Researcher: The target is an oxidoreductase from Pirellulaceae.

Target sequence: MNSLQLRSATRERNRCSYWDYYVDDRRLADVLDVGDFIPPIGWLGSVTELHFLSMLLRAADGDLSGNRAPLFVCAECADYGCGVLSCNIDRTYEGIVWRDFGMQTDYDDELIVDDRYRDRIYTFDPTEYYRTFSGHYDLAKSGG

Starting minibinder: QLDVSKRNVYQRPKFSEEEWEQVEPIRRELARELEERVRRASPGESPDPVIAERTIGGRQIDVVAMKIGDGFYFIVNELPDPDDREVQ

The predicted pose of the binder on its target:
Amino acid sequence: MNSLQLRSATRERNRCSYWDYYVDDRRLADVLDVGDFIPPIGWLGSVTELHFLSMLLRAADGDLSGNRAPLFVCAECADYGCGVLSCNIDRTYEGIVWRDFGMQTDYDDELIVDDRYRDRIYTFDPTEYYRTFSGHYDLAKSGG
Amino acid sequence: QLDVSKRNVYQRPKFSEEEWEQVEPIRRELARELEERVRRASPGESPDPVIAERTIGGRQIDVVAMKIGDGFYFIVNELPDPDDREVQ
């Protein structure tokens, strides 16, 4: 089982405070080398953030071709037209699985897979997974 | 108080109307447990999610109830068993 945490971060260019994925105590954005894209968590307002959380929790279908969930979005506006790093999120008997990472947009069906993440698979305990994202929303709301 | 009868049940399995009606008592069971966890929790504390595994329409599923903000949210996932001989 891999571990998952959300940790507070700040993007200096626009002073955006957001929540970042840490998998096995490593910053996932560094592991996948996603550049200036950030998780859509903690900076988009409660309605928009709840929509993104719903896709991450598999409570809604993904917005992207292939029913994929957005993990990292454009740090200025979260518009998928600027690019998005997405993955498949599957519930298996073993747990919640993140796999098949790739870059895509919302205006075509192309998926660009980099060698750095082509074979990466993360499997999370389901209770820990749901707690991480549901508990975060309450923490972010109270933390302001 | 939250109106749990109108909270979202996000669908993943392609169930018939009759099969979704079988989910409703499960959803109510989990909502009652989640309400109890909310009562035991400190204000602002997020209670742990409630998960139940069931079989409906010959499919193995889990039903998840969790509190996000002021709302209760319900997720139904199909659970393909790795040992299931029907999985190809």

Modeller: Every structure and binding outcome discussed here is computed rather than measured.

Researcher: What does I51V/N77D do, in the binder's first and third strands?

Modeller: Predicted binding is unchanged, so the starting design remains the template. The shorter V51 keeps target Y130 but loses T127. D77 trades hydrogen bonds to target R58 and Y130 for a salt bridge with R58, which may offset the losses.

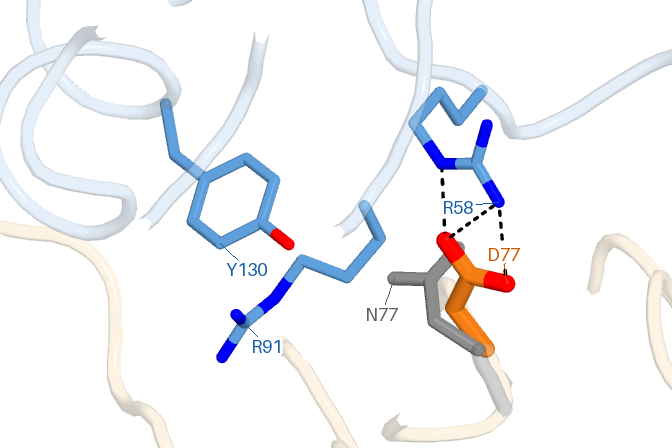
N77D with target R58, R91 and Y130; close-ups show old side chains in gray, new ones in orange and target residues in blue. Only one of the repeated predictions is pictured each time, with dashes for its possible hydrogen bonds; some don't hold up in repeat predictions, and the text doesn't count them.

Researcher: And the loop substitutions S46K/L79E?

Modeller: Predicted affinity decreases. K46 replaces a hydrogen bond to target D138 with a salt bridge and leaves G135, while E79 pairs with target R91 instead of packing against it. Exposed salt bridges may not repay the cost of shedding water. Neither substitution is kept.

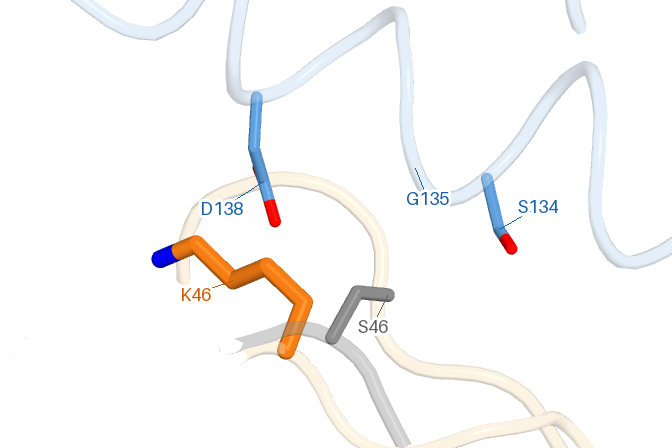
S46K with target S134, G135 and D138.

Researcher: What about R12Q/E53T, in a loop and the first strand?

Modeller: Predicted binding holds level, and the template stays. Q12 only grazes target R58, and T53 gives up a marginal contact with target R91, so little changes at the interface.

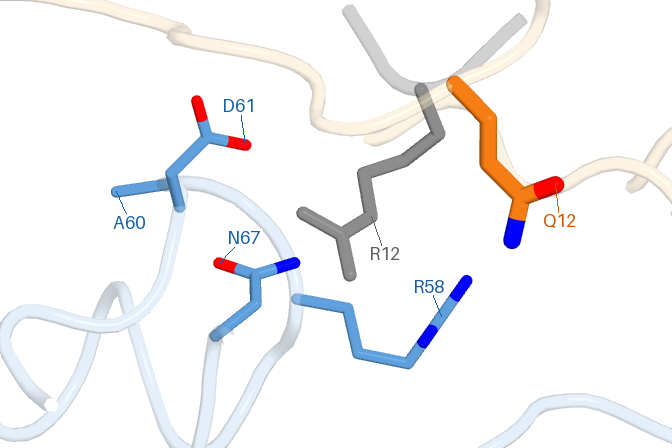
R12Q with target R58, A60, D61 and N67.

Researcher: How does S46V/I75R fare?

Modeller: Predicted affinity drops sharply, and the pair is discarded. V46 touches target S134 but cannot hydrogen-bond to D138. In the third strand, I75 rests against target A59, whereas R75 merely brushes target R58. Placing a positive charge beside that arginine is plausibly costly, though either substitution could be responsible.

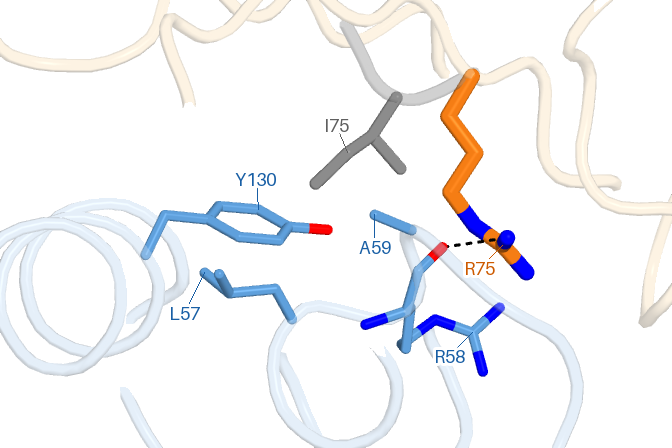
I75R with target L57, R58, A59 and Y130.

Researcher: What happens with E53L/M66S?

Modeller: Predicted binding is reduced, so the template stands. M66, in the second strand, lies against target L57, Y130 and S134. Serine retains only a hydrogen bond to S134, and the pose shifts. L53 skims target R91 much as glutamate does, making the lost hydrophobic packing the likelier cause.

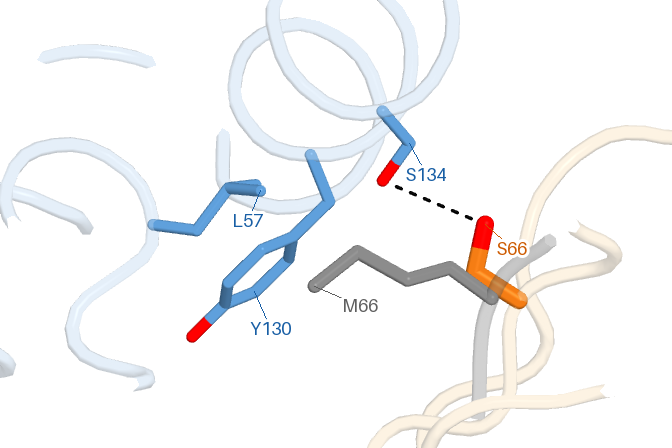
M66S with target L57, Y130 and S134.

Researcher: And R12Q/P80L, both in loops?

Modeller: Predicted binding is improved, and this variant becomes the template. P80 hardly reaches the target, but L80 nestles against its D90 and T92 and forms backbone-to-backbone hydrogen bonds with its R91 and Y93. Unlike proline, leucine has a backbone NH to donate, which may help the loop join the target's strand. Q12 makes no lasting contact, so P80L probably matters more.

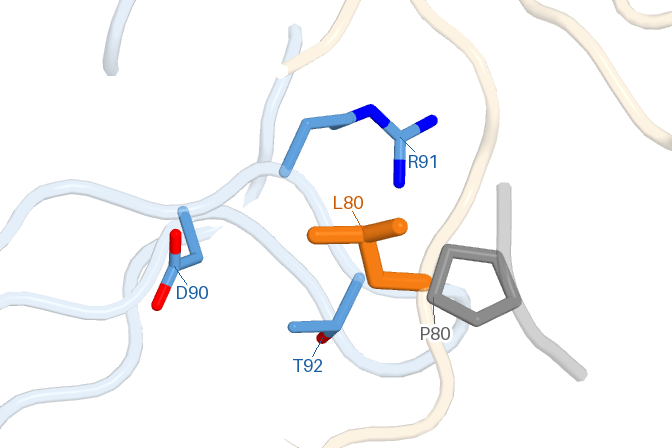
P80L with target D90, R91 and T92.

Researcher: What does L79E do alone on this template?

Modeller: Predicted affinity is about the same, so leucine stays. E79 forms a salt bridge with target R91 and still contacts T92 and Y93. Elsewhere, binder N8 and V9 lose hydrogen bonds to the target, perhaps cancelling any gain.

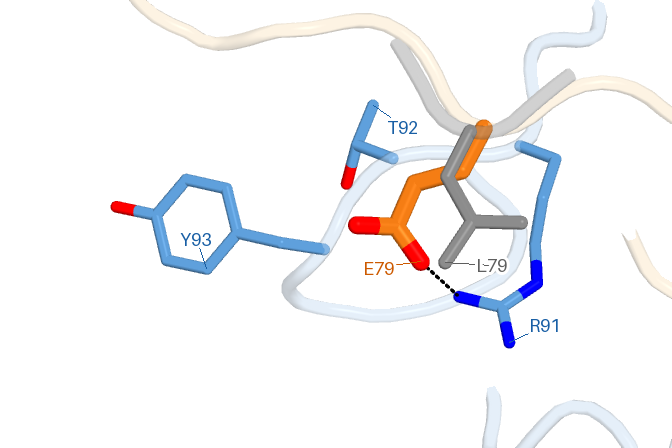
L79E with target R91, T92 and Y93.

Researcher: How about M66Y/K67R in the second strand?

Modeller: The pair reduces predicted binding and is dropped. Y66 keeps target L57 and S134 but misses Y130, suggesting that a rigid ring fits less well than flexible methionine. R67, like lysine, only grazes target S134. Binder V9 and Y10 also lose backbone hydrogen bonds to target D61.

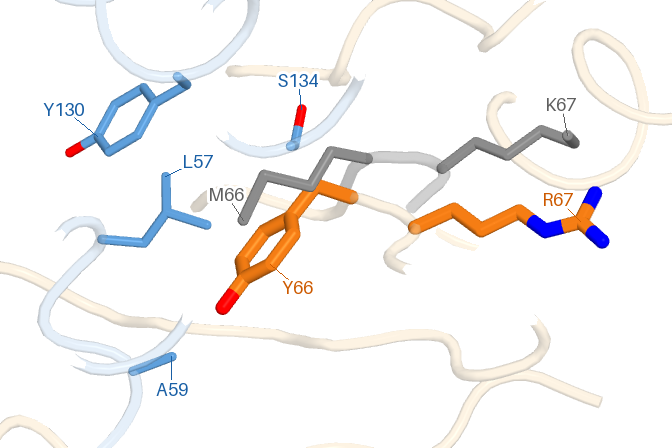
M66Y/K67R with target L57, A59, Y130 and S134.

Researcher: And S5E/Y10H, near the N-terminus?

Modeller: There is no real change in predicted binding, and the template is retained. H10 keeps the backbone hydrogen bond to target D61, leaves N67, and adds hydrogen bonds to R58 and the I89 backbone. E5 loses a faint touch on target A59. The added bonds bring no evident net benefit.

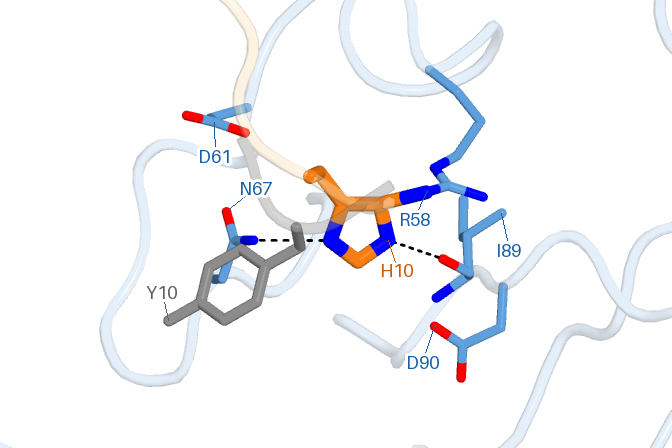
Y10H with target R58, D61, N67, I89 and D90.

Researcher: What comes of Y73M in the third strand?

Modeller: Predicted affinity increases, and this becomes the template. Tyrosine contacts target L50, whereas methionine leans on target Y137. Its flexible, nonpolar chain may fit this hydrophobic patch better. As the only substitution, it earns the credit, even though binder Y10 loses its hydrogen bond to target D61.

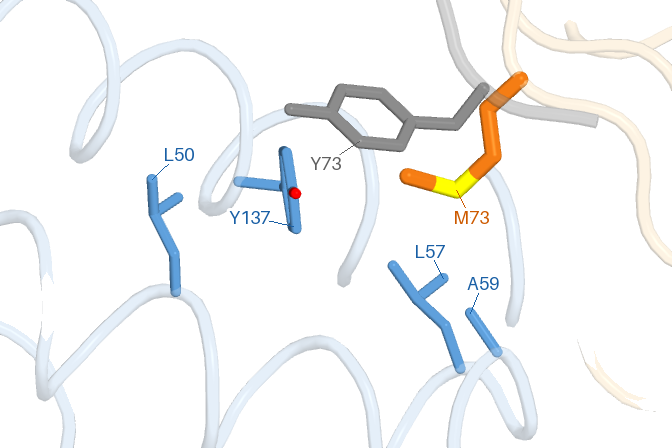
Y73M with target L50, L57, A59 and Y137.

Researcher: What about Q11V/M73G?

Modeller: Predicted binding is reduced, so neither carries forward. V11, in the N-terminal loop, scarcely reaches target R58, which glutamine lies against. G73 has no side chain to offer target Y137 and may loosen the strand. Binder M66 also loses target Y130.

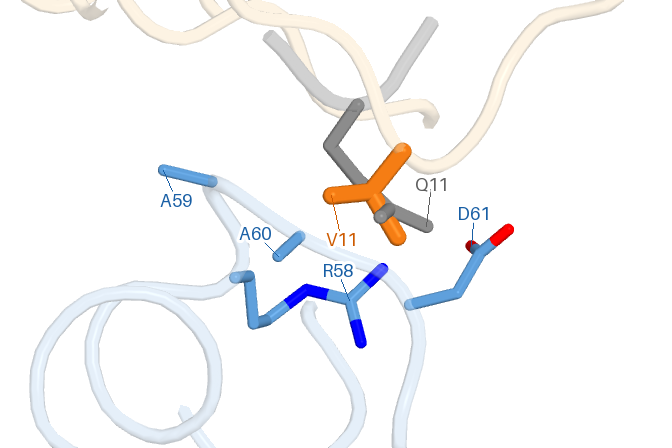
Q11V with target R58, A59, A60 and D61.

Researcher: And I75V, which removes one carbon?

Modeller: It leaves predicted binding unchanged, and isoleucine stays. V75 keeps target A59 and touches R58, but loses L57 and Y130. Binder M73 moves from target Y137 to L57 and A59, possibly filling in for the shorter side chain.

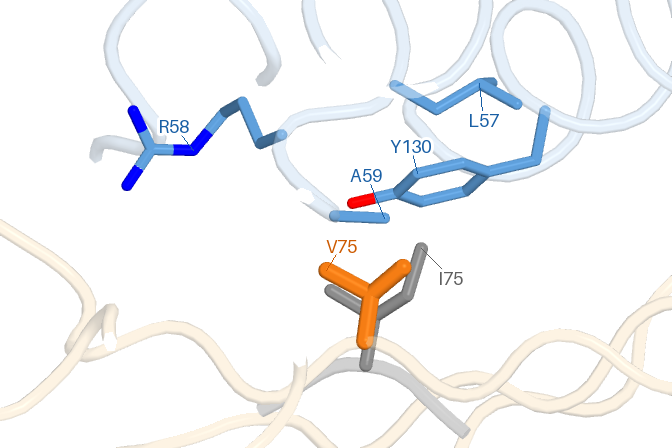
I75V with target L57, R58, A59 and Y130.

Researcher: How does M66N/I68H fare in the second strand?

Modeller: Predicted affinity decreases greatly, so the template is kept. N66 holds only target S134, abandoning L57 and Y130. H68 keeps target Y137 but loses S134. Both put polar groups against a largely hydrophobic surface, which probably explains the fall, although their shares cannot be separated.

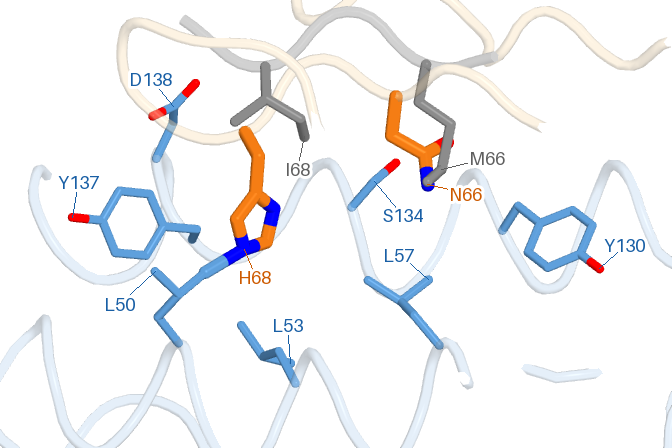
M66N/I68H with target L50, L53, L57, Y130, S134, Y137 and D138.

Researcher: What about E53I/I68M?

Modeller: Predicted binding stays level, and the template does too. M68 retains target S134 and Y137 and extends to L50, L53 and L57. However, I53 cannot keep glutamate's salt bridge with target R91, and binder M73 loses target Y137. Gains and losses may balance.

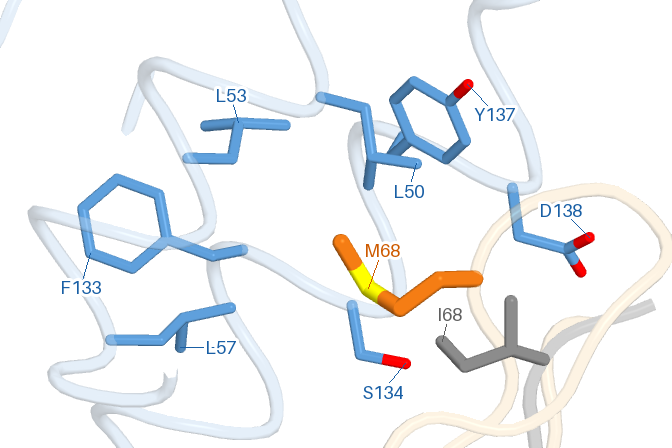
I68M with target L50, L53, L57, F133, S134, Y137 and D138.

Researcher: And Y10H/E86R, near opposite ends of the binder?

Modeller: Predicted binding is improved, making this the template. Y10 has no stable contact in the preceding template, whereas H10 sits against target D61 and hydrogen-bonds to it through the backbone. Binder V4, R7 and N8 gain contacts with target A59 or A60, while R86 just brushes target N88. A better seated N-terminal loop may be the reason, but neither substitution is isolated, and Y10H with S5E shows no predicted gain on an earlier template.

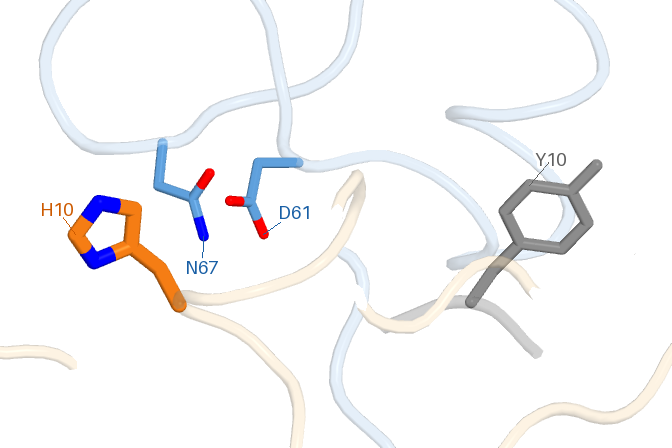
Y10H with target D61 and N67, the old binder laid onto the new pose.

Researcher: What does T55E/N77L do, in the first and third strands?

Modeller: Predicted affinity decreases, and the variant is set aside. Position 55 stays clear of the target. L77 touches target R58 and R91 but cannot make asparagine's hydrogen bonds to R58 and Y130. Binder R7 and N8 also lose target contacts. This site seems to prefer a polar side chain.

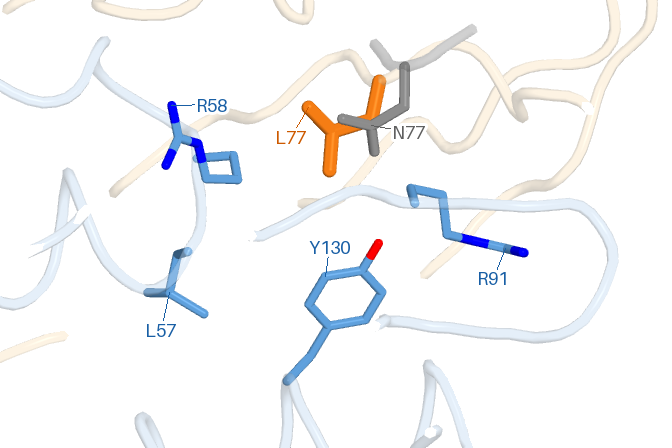
N77L with target L57, R58, R91 and Y130.

Researcher: How about P47R/K67P?

Modeller: Predicted binding is greatly reduced, so both are dropped. Neither original residue holds the target, and P67 only grazes its S134 and D138, so their direct contacts don't explain this. Proline may distort the second strand between binder M66 and I68, and replacing P47 may loosen its loop.

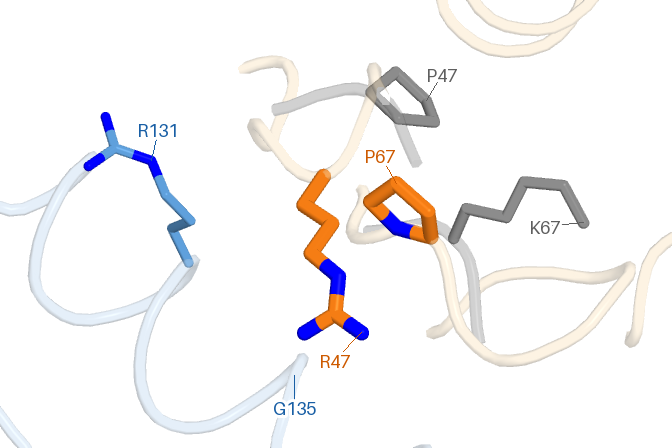
P47R/K67P with target R131 and G135.

Researcher: And F72I/N77L in the third strand?

Modeller: There is a large decrease in predicted affinity, and the template stands. L77 contacts target R58, R91 and Y130 but again lacks the hydrogen bonds, and binder V4 and R7 lose target contacts. Position 72 has no lasting target contact, so any added cost of F72I may come through the binder's own fold.

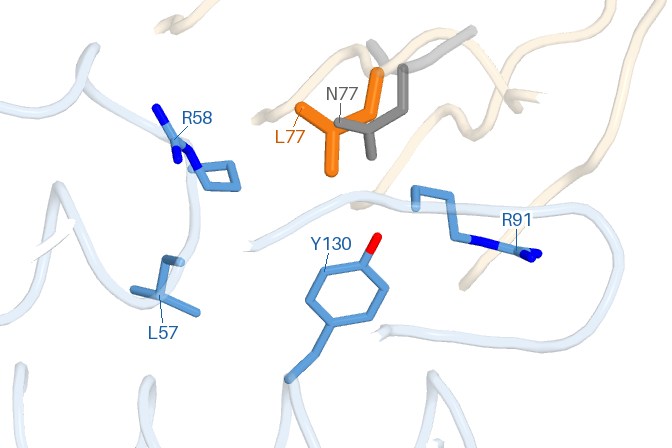
N77L with target L57, R58, R91 and Y130.

Researcher: What does Q1N do at the N-terminus?

Modeller: Predicted binding is unchanged, and glutamine stays. Neither amide side chain engages the target.

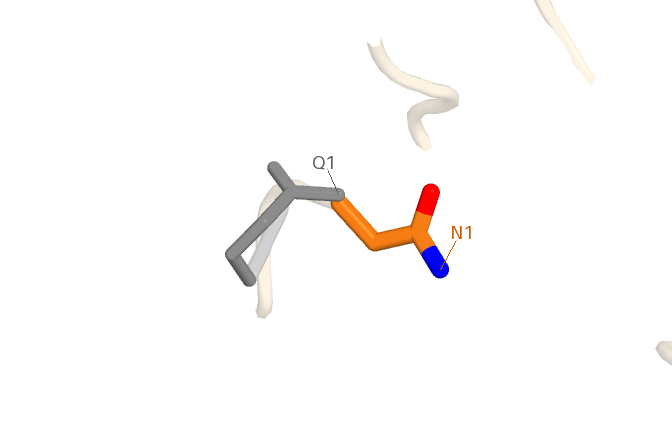
Q1N, with no target residue close enough to draw.

Researcher: Which design is best overall, and what does this target want?

Modeller: The best carries Y10H/R12Q/Y73M/P80L/E86R, and its predicted binding is greatly improved over the start.

Its sequence: QLDVSKRNVHQQPKFSEEEWEQVEPIRRELARELEERVRRASPGESPDPVIAERTIGGRQIDVVAMKIGDGFMFIVNELLDPDDRRVQ

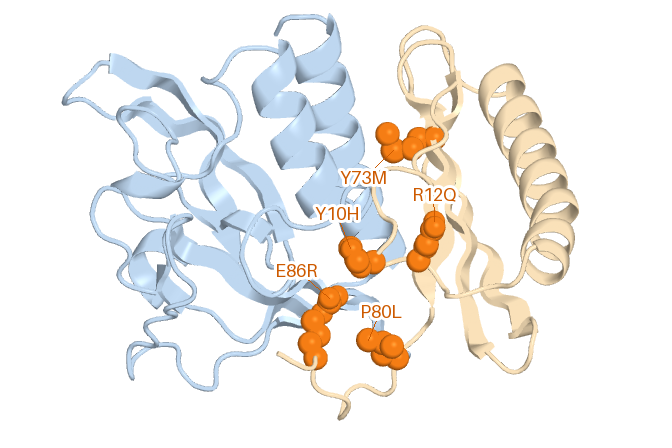
The final complex, with the target pale blue, the binder pale orange and side chains that differ from the start as orange spheres.

Modeller: The predictions favor nonpolar side chains at binder positions 66, 68, 73 and 75, covering the target surface around L57, A59, Y130, S134 and Y137. Methionine suits 66 and 73, while 68 tolerates isoleucine or methionine, and 75 isoleucine or valine. Facing target R58 and Y130, position 77 appears to need a polar group such as asparagine.

They also favor backbone hydrogen bonds from both flanking loops: binder residues 7 to 11 with target R58 and D61, and L80 with target R91 and Y93. Salt bridges from binder D48 to target R131 and D62 to target R91 accompany these, but adding salt bridges brings no clear predicted gain.

Judging from paired substitutions, the predictions argue against polar or aromatic replacements at binder position 66, histidine at 68, glycine at 73, arginine at 75, leucine at 77, and proline at 67 or 80.